# Mutating a nanobody against an SRPBCC domain protein

The target is an SRPBCC domain-containing protein from Bacteroidota.

Target sequence: MLFEFLSTPSGLSEWFCDDVNIRNGIYTFIWDGQLQQARLLKTIDDHLVRFQWVDKTDGSYFEFRIQRDDLTNDISLIVTDFADTASERESSKLLWQSQVEKLMHIIGSIF

Starting nanobody (both chains are numbered sequentially): DVQLVESGGGLVQPGGSLRLSCAASESIIRNNDMAWYRQGPGEQRELVAVITLLLTPFYADSVKGRFTISRDNAKNMVYLLMSNLRPEDTAVYYCNRVRGSPWGQGTQVTVSS

In silico complex, binder last:
Amino acid sequence: MLFEFLSTPSGLSEWFCDDVNIRNGIYTFIWDGQLQQARLLKTIDDHLVRFQWVDKTDGSYFEFRIQRDDLTNDISLIVTDFADTASERESSKLLWQSQVEKLMHIIGSIF
Amino acid sequence: DVQLVESGGGLVQPGGSLRLSCAASESIIRNNDMAWYRQGPGEQRELVAVITLLLTPFYADSVKGRFTISRDNAKNMVYLLMSNLRPEDTAVYYCNRVRGSPWGQGTQVTVSS
């Protein structure tokens, strides 16, 4: 199920991070032994998970949203992220393009 | 012990070309999307190009059409072919996996007349 890849430690570690631990609504993501923490802001089962990096205080967040076409059963993933500068926005876009491709490849091989 | 070794930088005139190389461990190269970043003087490091495990390239708008990223998994290498270089391409160039945190020393590219 796609939602589990967006919300659970085992799912997220397949595509997004090396490892992740959850305590009290805080996700501690690990890349190359470096930690980055995000607060879970909102979940809607099978639909949406929204995070805020704990070091961000400006109301920004990142979000994964699942969209289903009722006629075809096609599933799409919408990623929302915020960036302070044009350079950060470009880097973030490239990053998400590569990570989402990895996720969709994993999902396509299962389904 | 994971090492990222960038090479191929140098001093070049505007319009010139350079080919950067990145050697990394087999486990890093074979398991990850790989990227080139650059950092100019006093600037933040920025992502320039990505090559996925599926060999799909993505480029920043500032380098699209001029830079080509590639990978050779048999040799554990990632490359960045830079052509039609401009002074604003002057930076230290770094290779890493996407979201990787240990950085190599990088390779300096200087484009000046």

All structures and outcomes here are model predictions, and none has been checked at the bench.

## Variant 1: V98S and R99H

In the binder's CDR3, Val98 rests against target Leu95, while Arg99 contacts target Phe16, Trp31, Leu95 and Gln99, hydrogen bonding to the last. With both replaced, the nanobody is predicted to bind far worse, and the starting design remains the incumbent. No reliable complex emerges. Serine offers less hydrophobic surface and histidine less reach, so either could be responsible.

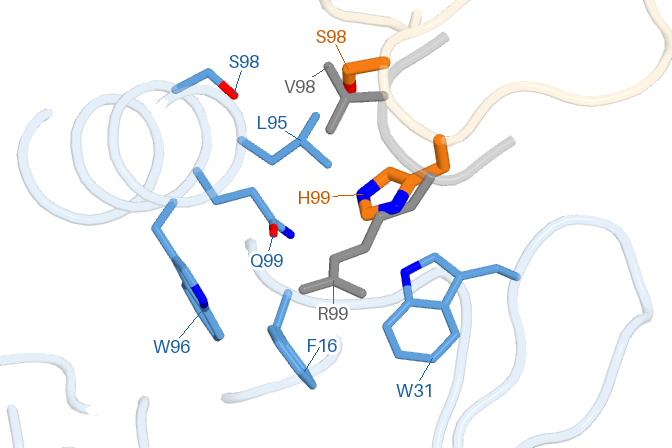
R99H and V98S near target Phe16, Trp31, Leu95 and Gln99, with old side chains gray, new ones orange and target residues blue. Dashes in these pictures mark polar contacts in a single prediction; only those that persist from model to model count as bonds in the text.

## Variant 2: V50I and L54R

In CDR2, Val50 only grazes target Leu94 and Ser98, and Leu54 lies against target Glu101 and His105. The modelled interaction hardly changes, so the incumbent stays. Ile50 packs against both its neighbors, and Arg54 forms a salt bridge with Glu101 while touching target Lys102 and His105. Losses may offset this: binder Thr52 gives up its hydrogen bond to Glu101, and binder Arg97 its salt bridge to target Asp18.

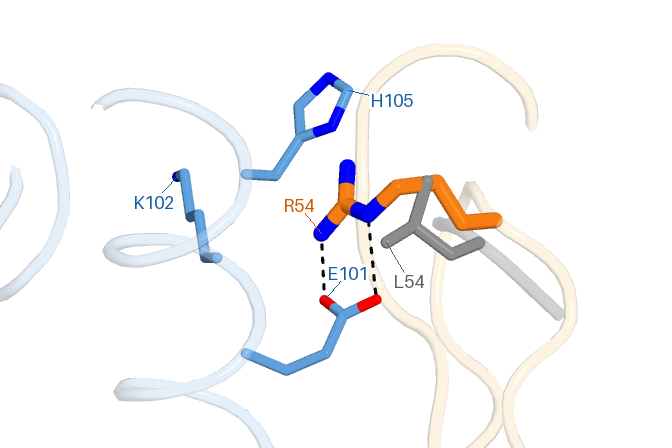
L54R beside target Glu101, Lys102 and His105.

## Variant 3: Y59V and R99L

Binder Tyr59, in CDR2, skims target Glu90 and Leu94, while Arg99 spans the patch around target Trp31. This pair is expected to hurt badly and is dropped. The model cannot place the binder convincingly. Leucine cannot make arginine's hydrogen bond to target Gln99, although Y59V may share the blame.

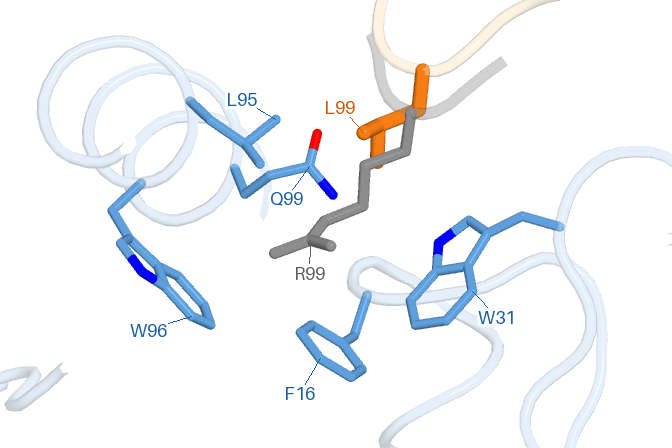
R99L among target Phe16, Trp31, Leu95 and Gln99.

## Variant 4: R99E

Now binder Arg99 alone changes, reversing the charge beside target Phe16, Trp31, Leu95 and Gln99. By the model, the variant is much less likely to bind, and arginine stays. There is no dependable pose to inspect, but aromatic faces generally suit a cation better than a carboxylate, and target Asp32 adds negative charge nearby.

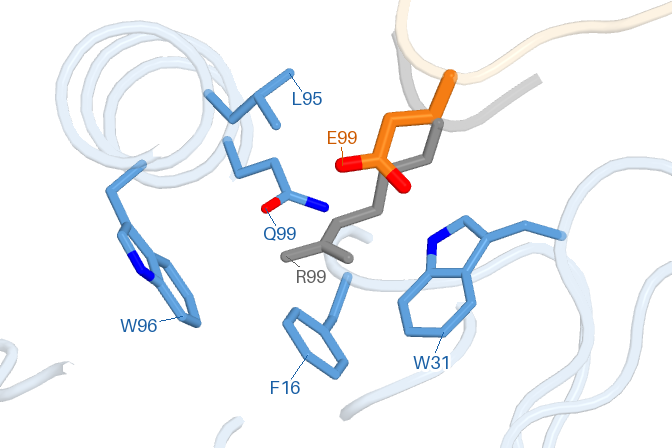
R99E among target Phe16, Trp31, Leu95 and Gln99.

## Variant 5: R97E

Arg97, also in CDR3, forms salt bridges with target Asp18 and Asp32. The mutation is predicted to be severely damaging and is discarded. Again no credible complex forms, probably because glutamate turns two attractions into repulsions.

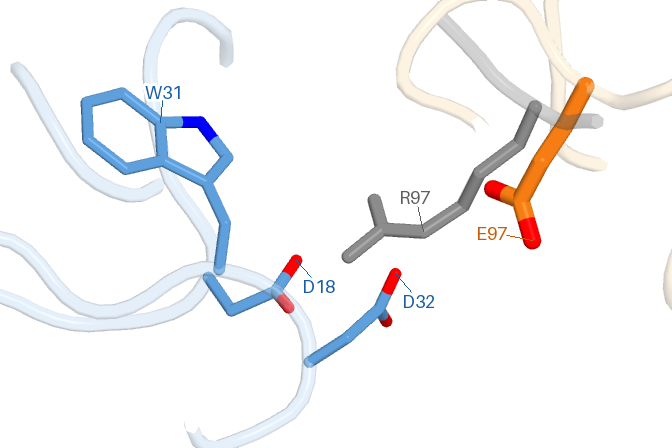
R97E next to target Asp18, Trp31 and Asp32.

## Variant 6: F58R

Phe58 in CDR2 leans on Gln97 of the target helix. With arginine there, the modelled interaction gets weaker, so the starting design is still the incumbent. The binder finds no settled position, leaving no contacts to explain the loss.

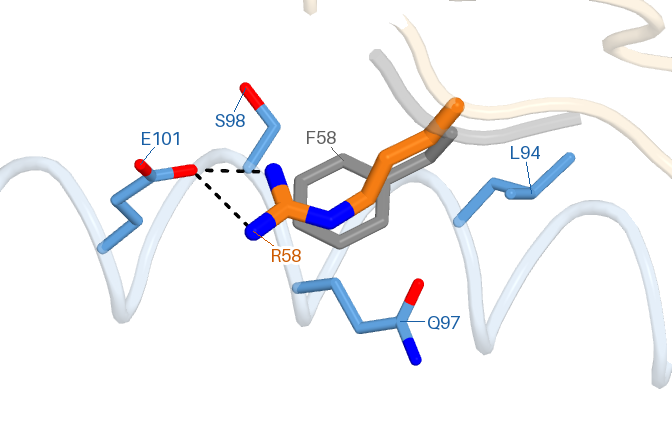
F58R facing target Leu94, Gln97, Ser98 and Glu101.

## Variant 7: V98L and P102K

In CDR3, Val98 touches target Leu95 and Pro102 touches target Asp32. The double mutant is predicted to bind far better and becomes the incumbent.

Both new residues keep the same partners. Elsewhere, binder Val50 gains target Ser98 and Phe58 gains target Glu101, while Thr52 loses both. Leucine may fit Leu95 more snugly, and lysine may suit the acidic surroundings of Asp32, but neither mutation can be credited separately.

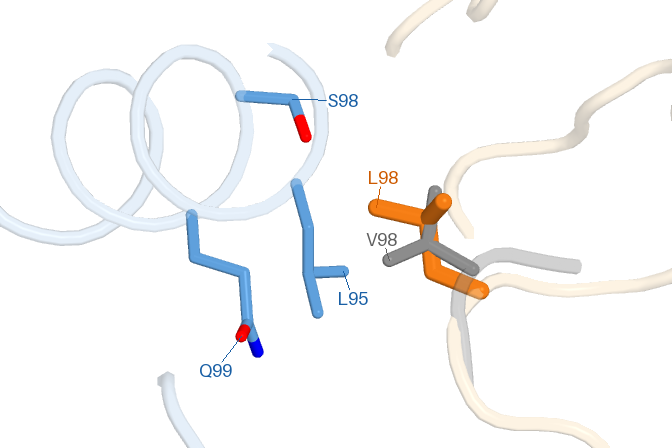
V98L near target Leu95, Ser98 and Gln99.

## Variant 8: L98P

The binder's new Leu98 sits against target Leu95. Proline is predicted to be tolerated, with no real gain, so leucine is retained. Pro98 still reaches Leu95, suggesting that either nonpolar side chain serves. Binder Asp33 picks up a hydrogen bond to target Ser98, while framework Glu46 and Leu47 lose theirs to target Ser87 and Ser91.

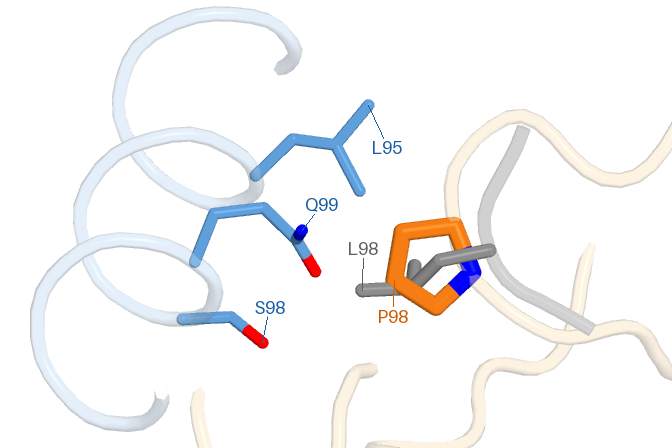
L98P near target Leu95, Ser98 and Gln99.

## Variant 9: L54H

Binder Leu54 meets target His105, near the end of the helix. Histidine is expected neither to help nor to hurt, and the incumbent stands. His54 makes the same contact, so this spot seems not to demand a hydrophobic residue.

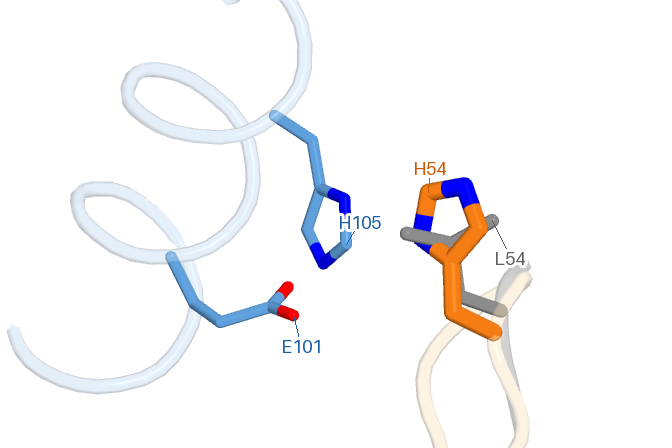
L54H beside target Glu101 and His105.

## Variant 10: G100R

Gly100 in CDR3 has only a glancing contact with target Asp32. The arginine variant is less likely to bind, by the model, and is set aside.

Arg100 does form salt bridges with target Asp18 and Asp32. However, binder Arg97 loses Asp18, and binder Ser101 loses target Gln34. The two arginines may be competing for the same partners, or the loop may need glycine's flexibility.

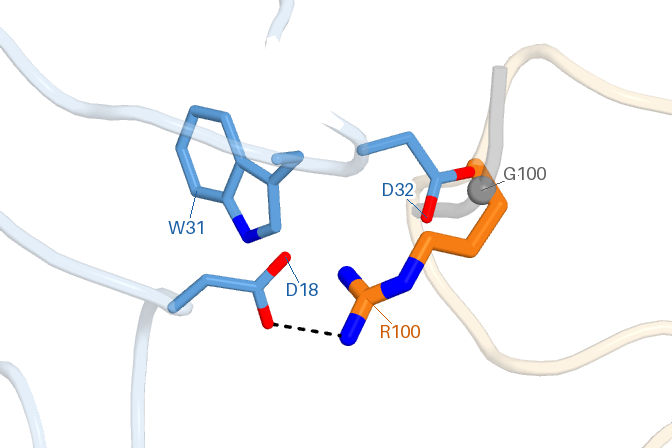
G100R next to target Asp18, Trp31 and Asp32.

## Variant 11: F58R

In the current incumbent, binder Phe58 covers target Leu94, Gln97, Ser98 and Glu101. Here the mutation is predicted to be advantageous, and it joins V98L and P102K in the new incumbent.

Arg58 keeps Gln97 and forms a salt bridge with Glu101, while binder Arg99 adds target Trp96. The same mutation was unfavorable in variant 6. Perhaps the CDR3 changes, which brought position 58 into contact with Glu101, now let arginine use its charge.

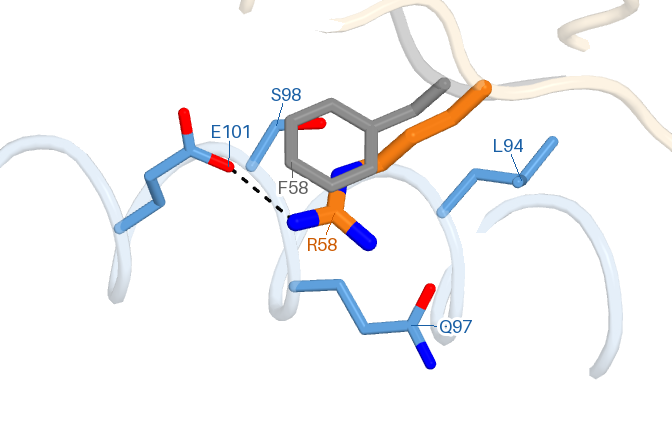
F58R facing target Leu94, Gln97, Ser98 and Glu101.

## Variant 12: R99Q

Binder Arg99 now touches target Phe16, Trp31, Leu95, Trp96 and Gln99. Glutamine is predicted to bind worse and is not kept. It holds on to Trp31 and Leu95 but loses the rest, including the hydrogen bond. As with the earlier replacements, a shorter side chain without arginine's positive tip seems a poor fit.

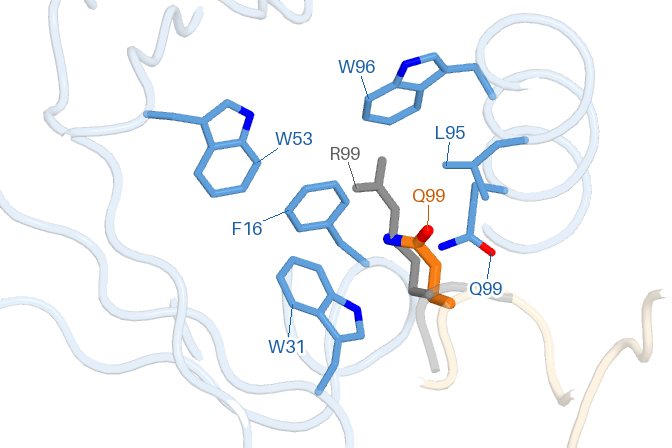
R99Q among target Phe16, Trp31, Leu95, Trp96 and Gln99.

## Variant 13: L54F

Binder Leu54 contacts target Glu101 and His105 in this incumbent. Phenylalanine leaves the variant about as likely to bind, by the model, so leucine stays. Phe54 touches only His105. Together with the arginine and histidine variants, this points to a permissive position.

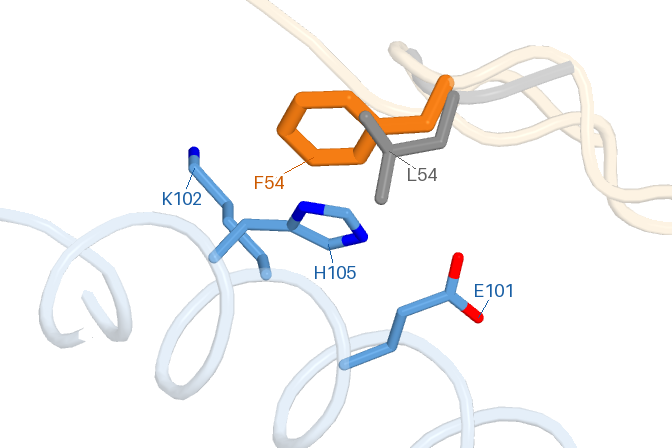
L54F beside target Glu101, Lys102 and His105.

## Variant 14: Y59D

Binder Tyr59 makes only marginal contact with target Glu90 and Leu94. Aspartate is expected to hurt, and tyrosine remains. Asp59 still brushes Leu94, and binder Arg99 loses target Trp96. The direct contacts explain little, though tyrosine may support the nanobody's own structure.

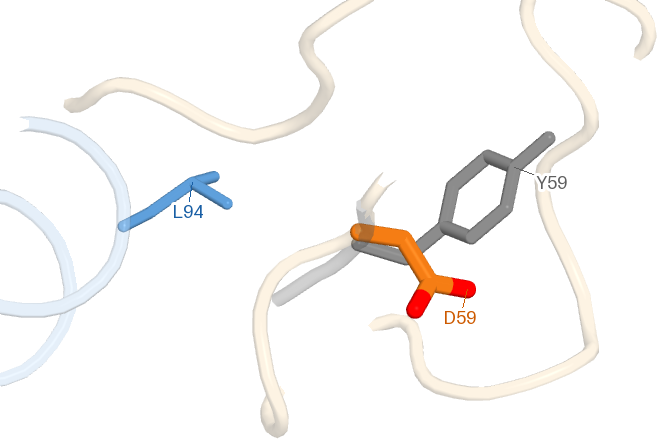
Y59D near target Leu94.

## Variant 15: R58S

Binder Arg58 lies on target Gln97 and pairs with target Glu101. Shortening it to serine weakens the modelled interaction, so the incumbent is unchanged. Ser58 scarcely reaches target Leu94 and Ser98, and the lost packing and salt bridge are the likely cost.

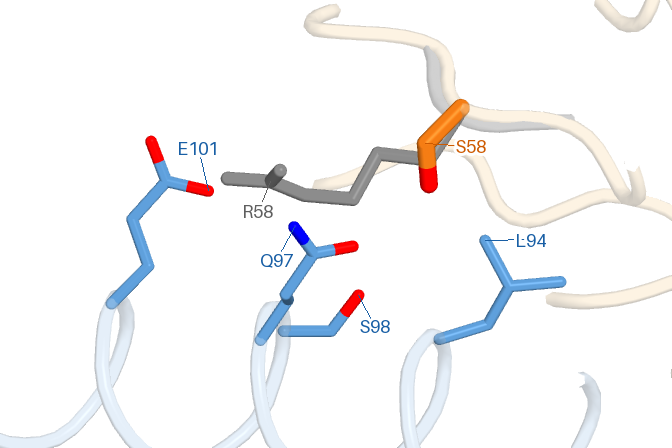
R58S facing target Leu94, Gln97, Ser98 and Glu101.

## Variant 16: R58I and K102P

Binder Arg58 supplies the salt bridge to target Glu101, while Lys102 touches target Asp32 and hydrogen bonds to it through the backbone. The combination is predicted to be highly damaging and is rejected. No trustworthy arrangement is found. Two positive charges disappear, and proline has no backbone NH to donate, but the mutations' effects cannot be separated.

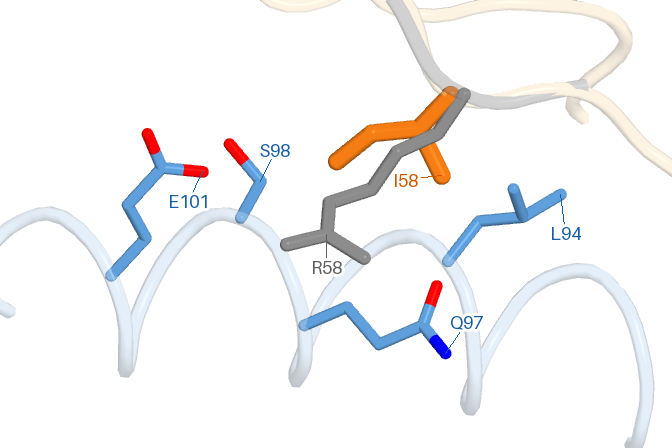
R58I facing target Leu94, Gln97, Ser98 and Glu101.

## Variant 17: P57L

Pro57 in CDR2 has no consistent contact with the target. The modelled interaction gets stronger with leucine, and this variant becomes the incumbent. Leu57 has no steady partner either, but binder Thr52 gains packing against target Glu101. The effect is probably indirect, perhaps because removing proline lets CDR2 settle differently.

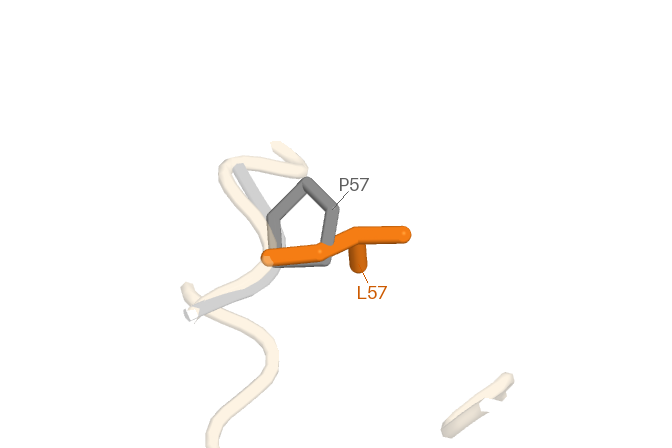
P57L, with no target residue close enough to be drawn.

## What the predictions favor against this target

The best design carries P57L, F58R, V98L and P102K, and is predicted to bind far better than the starting nanobody.

Final sequence: DVQLVESGGGLVQPGGSLRLSCAASESIIRNNDMAWYRQGPGEQRELVAVITLLLTLRYADSVKGRFTISRDNAKNMVYLLMSNLRPEDTAVYYCNRLRGSKWGQGTQVTVSS

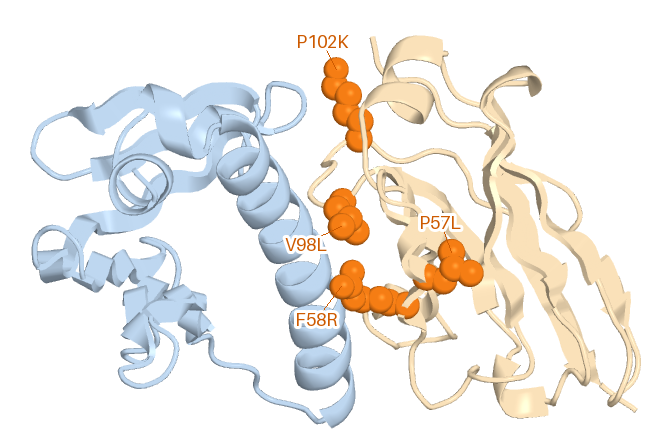
The whole final complex, with the target pale blue, the binder pale orange and side chains that differ from the start as orange spheres.

In CDR3, the predictions favor Arg97 to pair with target Asp18 and Asp32, and Arg99 to reach across target Phe16, Trp31, Leu95, Trp96 and Gln99. Between them, a nonpolar residue at 98 covers Leu95. Lys102 beside target Asp32 belongs to the favored combination, though it is never varied alone.

Along the target helix, the model prefers arginine at binder position 58 for target Glu101, provided the CDR3 changes are present, and leucine over proline at 57. Binder Thr52 and Thr56 also hydrogen bond to Glu101, and framework Glu46, Leu47 and Asp61 hold target Ser87, Ser91 and Glu90, respectively, but none of these binder residues is mutated. Position 54 accepts varied side chains.

The predictions argue against acidic residues at binder positions 59, 97 and 99, shorter replacements for Arg99, and serine at 58. Positive charge appears useful where it has a suitable partner, but an extra arginine at 100, beside aspartates that Arg97 already engages, is expected to hurt.